The target is a bacterial transcriptional activator domain-containing protein from an unclassified Aeromicrobium.

Target sequence: MAVLHELDRTDAVVRGRHHSEWVATLDRLRARGRDDTGLALLLECMAAAEREAWATQGVPPQEYAHRAAVIHRRRRDYAAEVEVLERWIAACPEPRDPYSRLAVRLVKARRLRDAASQARRRA

Starting minibinder: MKIYRILANLPGEKDWETFLDNFDEAYERLLKIDPDELSEEEREIVRELKELAFNGFNKEKLREILRRVAREARRQ

Structure prediction before any mutation:
């Protein structure tokens, strides 16, 4: 549906502001342990950045996926961590550097997910 | 310099996967510091690290920032 693709800065907006304008709020939410609220806002910012990247043939910033991955890792929700990291990779139009910060993190996240899955089957 | 203690062990690590794990832990600690508790120089360094993390970075760029942090800490 390429004909419906439009270049519009409103694609990058979250709650009336450009997605990057929420970074200070994301910092405060993380610092105060409000991780459910933070994850919800991270998802909105990630979706807006993906729409912006699609419209501009760019690459979405890594930071939203990284911050979500950190929260999921601390909760030992490795499946959710893998999912958010794979989402970022899928949003990039070009092959990724396998040594990038998120690509390296994804390798470990997959190992943790698989190990946790095996441990659950033995319990 | 408060942030130096958080960052001090990063330059010595040679394994890239281990380095990134250590950086992620350090970065998480930096994000928890109230900016009002940092000096102007410390706030600028944190701002630079956040900008690199936001846009993507490689090993060499990050090492250069950390060397600069170490030099600045010695001047204090």
């Amino acid at each position: 549906m390429a004909v419906l693709h439009e270049l519009d800065r409103t694609d990058a907006v979250v709650r009336g502001r450009h997605h990057s304008e929420w970074v200070a709020t994301l910092d405060r939410l993380r610092a105060r342990g409000r991780d459910d609220t933070g994850l919800a806002l991270l998802l909105e910012c990630m979706a807006a950045a993906e729409r912006e990247a699609w419209a501009t043939q760019g690459v979405p910033p890594q930071e939203y996926a990284h911050r979500a991955a950190v929260i999921h890792r601390r909760r030992r929700d490795y499946a959710a961590e893998v999912e958010v990291l794979e989402r970022w990779i899928a949003a990039c139009p070009e092959p990724r550097d396998p040594y990038s910060r998120l690509a390296v993190r994804l390798v470990k996240a997959r190992r943790l997910r698989d190990a946790a899955s095996q441990a659950r089957r033995r319990a | 310099m408060k942030i130096y203690r958080i960052l001090a062990n990063l330059p010595g690590e040679k394994d890239w996967e281990t380095f990134l794990d250590n950086f992620d832990e350090a970065y998480e600690r930096l994000l928890k510091i109230d900016p009002d508790e940092l000096s102007e120089e410390e706030r600028e360094i944190v701002r630079e690290l956040k900008e690199l993390a936001f846009n993507g970075f490689n090993k060499e760029k990050l090492r250069e920032i950390l060397r600069r942090v170490a030099r600045e800490a010695r001047r204090q």

All structures and binding outcomes here are computer predictions, not measurements.

The first mutant combines F23L and L31M in binder helix 2, where F23 grazes target R101 and L31 grazes target D27 and R67. Relative to the starting design, predicted affinity decreases. The mutant has no reliable pose, so contacts cannot explain the loss.

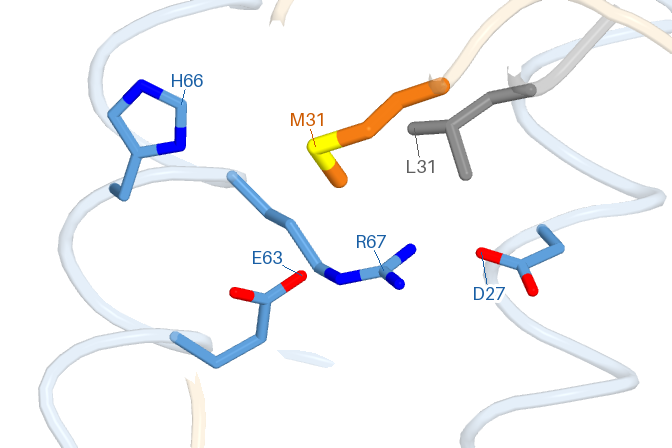
L31M near target D27, E63 and R67, with the old side chain gray, the new one orange and target residues blue. Here and below, any dashes link polar atoms that lie close in one sampled model; only those that persist from model to model count as bonds in the text.

E28F replaces a helix 2 glutamate resting on target V70, and F57W enlarges a loop residue lying against target R101. The pair probably costs affinity. No dependable pose emerges, though the larger rings may be hard to accommodate.

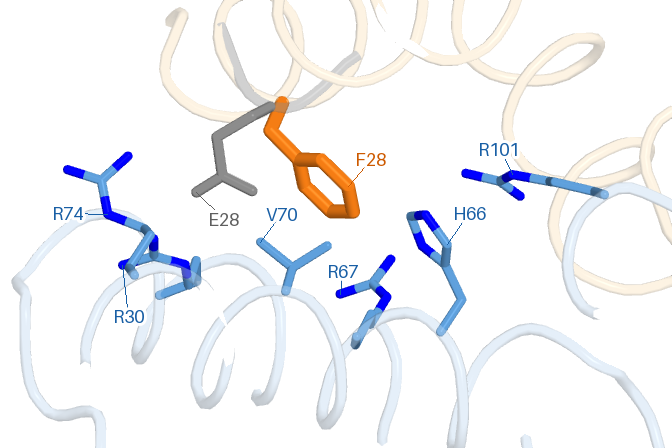
E28F, laid onto the earlier design's pose, near target R30, V70 and R74.

E28D shortens that same glutamate beside target V70, while N55Y replaces a helix 3 asparagine with no stable partner. Predicted binding improves, and this mutant becomes the current lead. D28 keeps V70 and forms a salt bridge with target R30, Y55 lies against target P61, and binder L31 settles onto target R67. Either the charge pairing or the favorable meeting of aromatic ring and proline could be responsible.

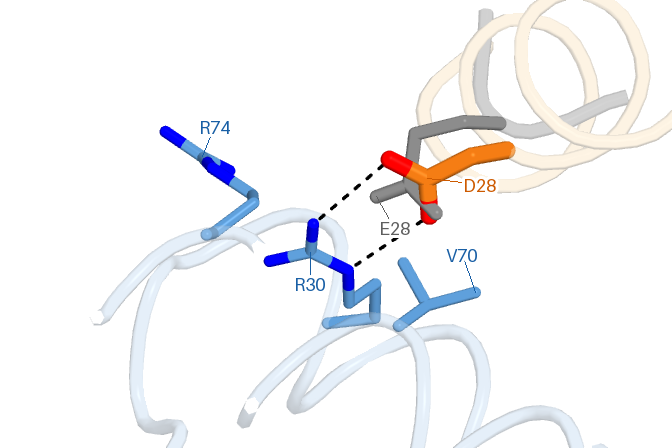
E28D near target R30, V70 and R74.

Y27K and K32D alter helix 2, where Y27 packs against and hydrogen-bonds to target E63, and K32 sits near the like charges of target R30 and R74. Binding is likely far weaker than the current lead's. Both new charges look complementary, yet no convincing pose results; losing the tyrosine ring may outweigh them.

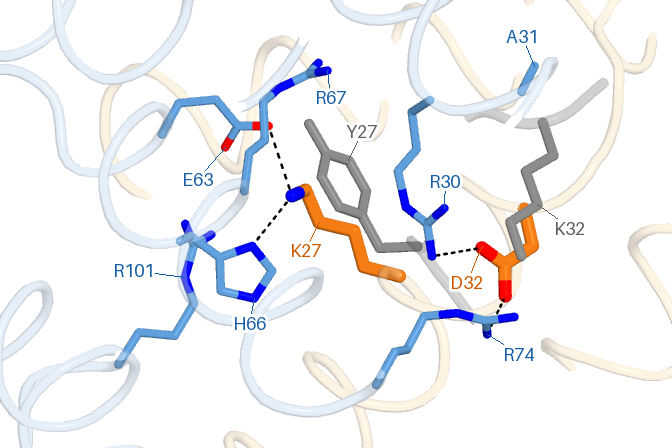
Y27K and K32D near target R30, E63 and R74.

E17Q neutralizes a helix 2 residue touching target V104, and F57L trims the loop residue on target R101. In the model, this is a non-event for binding, and neither mutation is kept. Both contacts survive, suggesting that they need neither the charge nor the ring.

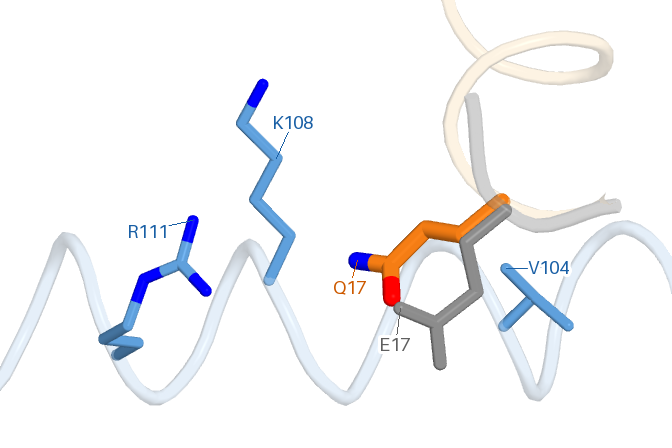
E17Q near target V104, K108 and R111.

D21I and D28E replace two helix 2 aspartates, which form salt bridges with target K108 and R30, respectively. We would expect weaker binding than the current lead's. I21 touches target V104 but cannot pair with K108, while the longer E28 switches to target R105. Giving up the original charge pairs plausibly costs more than the new contacts return.

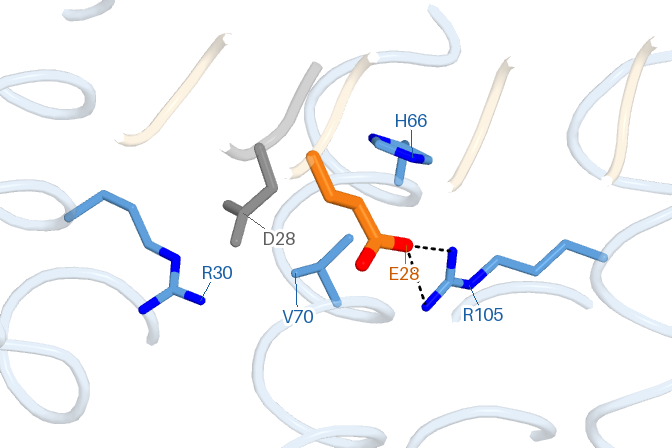
D28E near target R30, V70 and R105.

E17D shortens the residue on target V104, and Y27P replaces the tyrosine on target E63. Predicted affinity decreases sharply. There is no trustworthy pose, but proline lacks a backbone amide hydrogen and may disrupt helix 2.

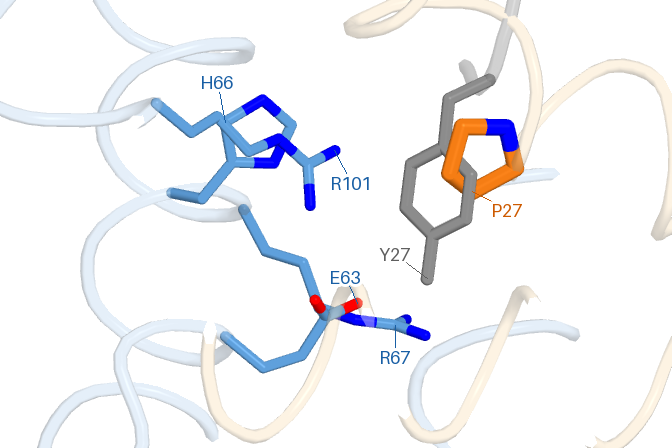
Y27P near target E63, H66 and R67.

A8K in helix 1 and D34E in a loop change residues with no persistent target contact. The result is probably a gain in affinity, and this mutant becomes the current lead. K8 still has no partner, but E34 reaches target A31 and forms a salt bridge with target R32, while binder Y55 adds target P60. Glutamate's extra reach is a plausible cause, although K8 may contribute indirectly.

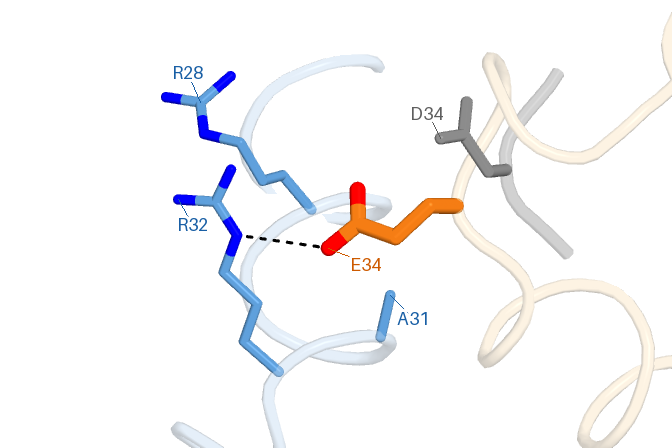
D34E near target R28, A31 and R32.

A53N and Y55V fall in helix 3, where the A53 backbone hydrogen-bonds to target Q62 and Y55 covers target P60 and P61. Predicted binding is much worse. N53 hydrogen-bonds to target R101, but V55 loses both prolines, and binder F54 loses its backbone bonds to target Q62 and E63. This end of the helix appears to have come loose.

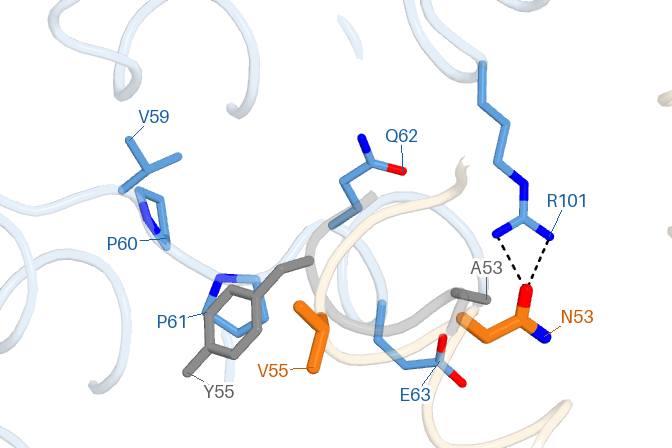
A53N and Y55V near target P60, P61, Q62 and R101.

Y27R and L31R put arginines in place of the helix 2 residues resting on target E63 and R67. The mutant likely binds far less well than the current lead. Both arginines pair with E63, and binder R31 also pairs with target D27, but they lie close to target R67 and, between them, target R30 and R101. Repulsion may overwhelm the salt bridges.

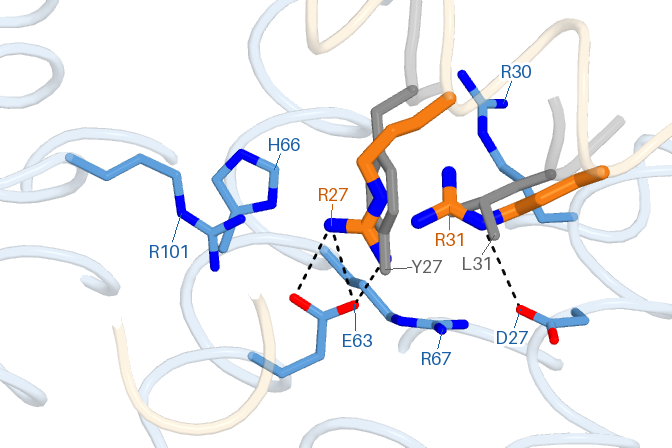
L31R and Y27R near target D27, R30, E63 and R67.

F23N and L31A shrink the helix 2 side chains that brush target R101 and rest on target R67. The model indicates a large loss for binding. It yields no firm pose; the missing hydrophobic bulk could matter to the interface or to the binder's own fold.

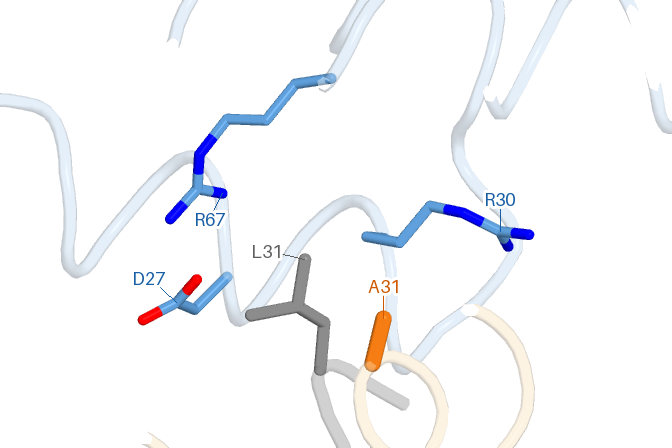
L31A near target D27, R30 and R67.

E17R reverses the charge beside target V104, and L31I reshapes the leucine on target R67. Binding is expected to be weaker than the current lead's. R17 keeps V104 and I31 shifts to target R30, while binder D21 and D28 lose salt bridges to target K108 and R74. Small displacements along helix 2 may spoil its charge pairing.

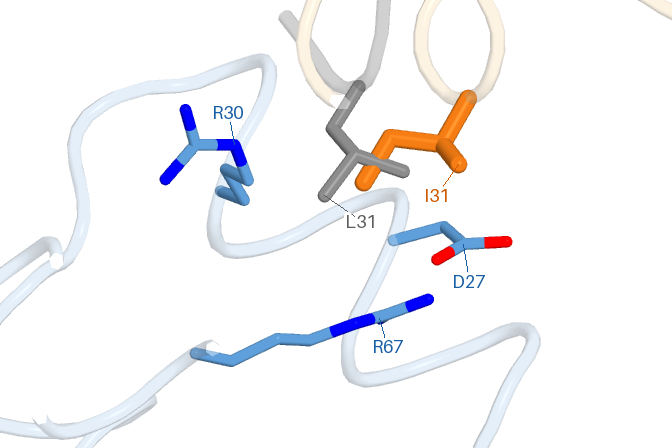
L31I near target D27, R30 and R67.

D28E lengthens the acid that contacts target R30, V70 and R74, and A53N replaces the alanine whose backbone bonds to target Q62. Predicted affinity falls steeply. E28 retains its partners and N53 bonds to target R101, but binder E34 loses target R32 and binder Y55 loses target P60. The binder may sit differently, though these changes hardly explain so large a drop.

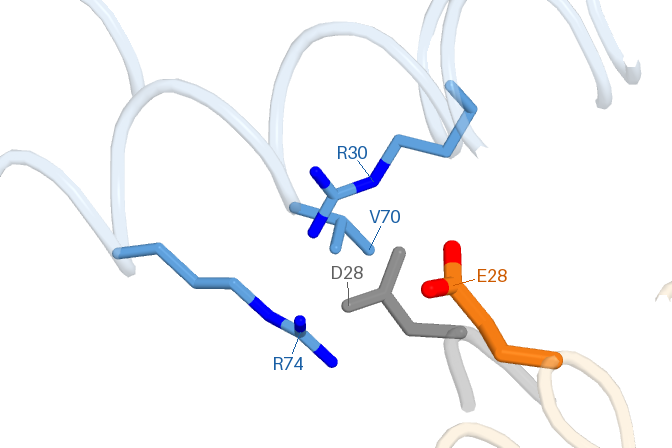
D28E near target R30, V70 and R74.

D28N removes the charge paired with target R30 and R74, while F54Y adds a hydroxyl to the helix 3 ring lying on target P61, E63 and Y64. This is probably a large loss in affinity. N28 touches R30 without either salt bridge, and Y54 trades Y64 for target V23 and loses a backbone bond to E63. Lost charge and a displaced ring are both plausible causes.

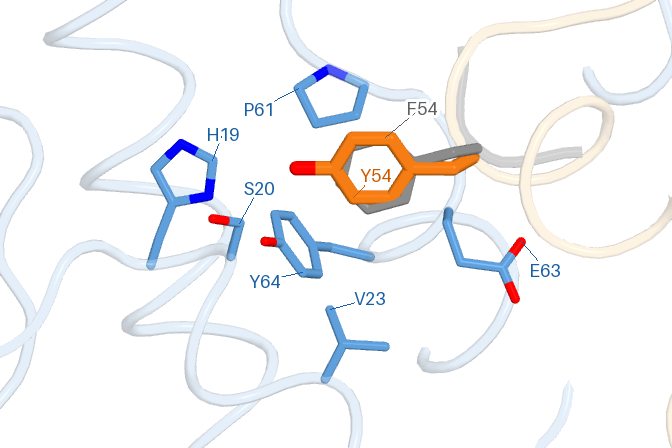
F54Y near target V23, P61, E63 and Y64.

K32I replaces the lysine against target R30, and F54V removes the ring from target P61, E63 and Y64. Predicted binding worsens greatly. No credible pose is found, but valine may be too small to fill the ring's site.

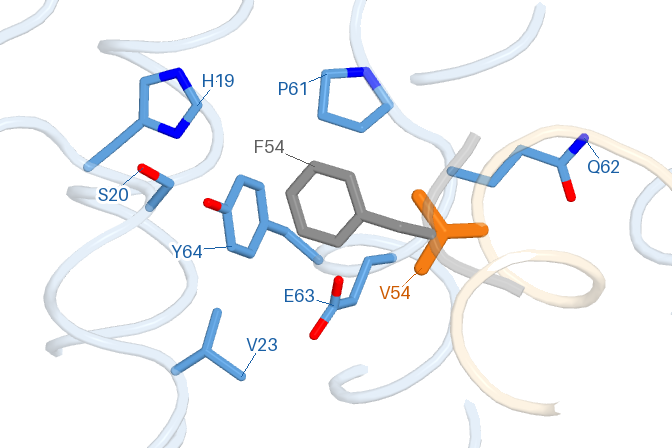
F54V near target P61, E63 and Y64.

K32R keeps a positive charge beside target R30, and F57W enlarges the loop residue on target R101. Binding is likely weaker than the current lead's. Binder R32 approaches the like charges of target R30 and R74, while W57 leaves R101 and only skims target Q62. Both tryptophan mutants fare worse, hinting at a size limit at position 57.

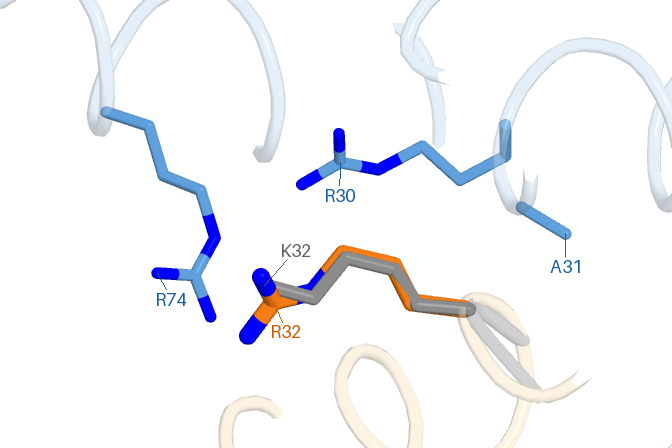
K32R near target R30, A31 and R74.

A53N and F54H change helix 3 neighbors whose backbones bond to target Q62, with the F54 ring on target P61, E63 and Y64. The model sees a gain for binding, and this mutant becomes the current lead. H54 preserves the packing and backbone bonds and adds a hydrogen bond to E63, while N53 bonds to target E63 and R101. Binder Y27 lets go of E63. Since A53N also appears in two much weaker mutants, its value probably depends on context, with histidine perhaps completing a polar network around E63.

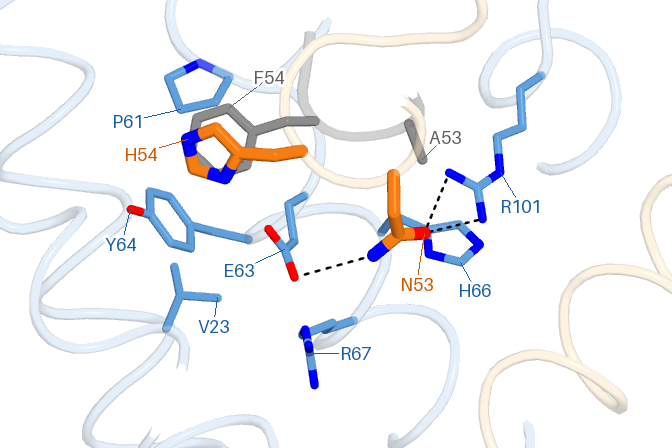
F54H and A53N near target P61, E63, Y64 and R101.

This is the best design overall, predicted to bind far better than the start and with a confidently modelled interface. It carries A8K, E28D, D34E, A53N, F54H and N55Y.

Final sequence: MKIYRILKNLPGEKDWETFLDNFDEAYDRLLKIEPDELSEEEREIVRELKELNHYGFNKEKLREILRRVAREARRQ

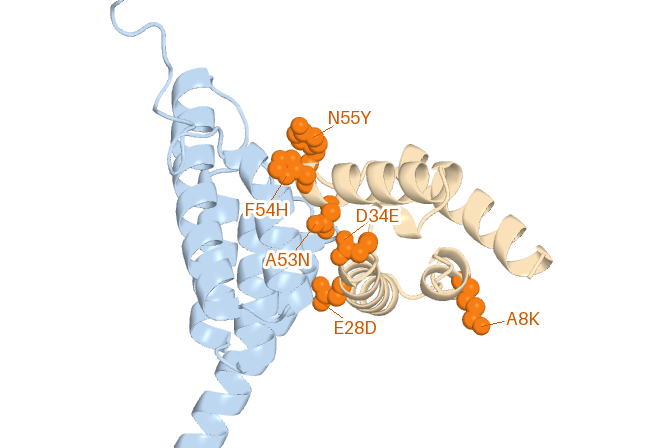
The final complex, with the target pale blue, the binder pale orange and side chains that differ from the start as orange spheres.

For this arginine-rich target, the predictions favor acids along binder helix 2: D21 facing target K108, D24 facing target H66, R101 and R105, and the short D28 facing target R30. Binder W16 bonds to the backbone of target Y99, while binder L20, F23 and F57 pack around target R101 and binder L31 rests on target D27 and R30. On helix 3, K50 pairs with target D27, and position 54 favors a compact ring on target P61, E63 and Y64, best of all histidine accompanied by N53. Y55 and E34 arrive in improved mutants, although their contacts do not persist in the final model.

Mutations come in pairs, so individual effects remain inferences. With that caution, the predictions argue against added positive charge or proline in helix 2, replacing Y27 or L31, lengthening or neutralizing D28, valine or tyrosine at 54, and tryptophan at 57.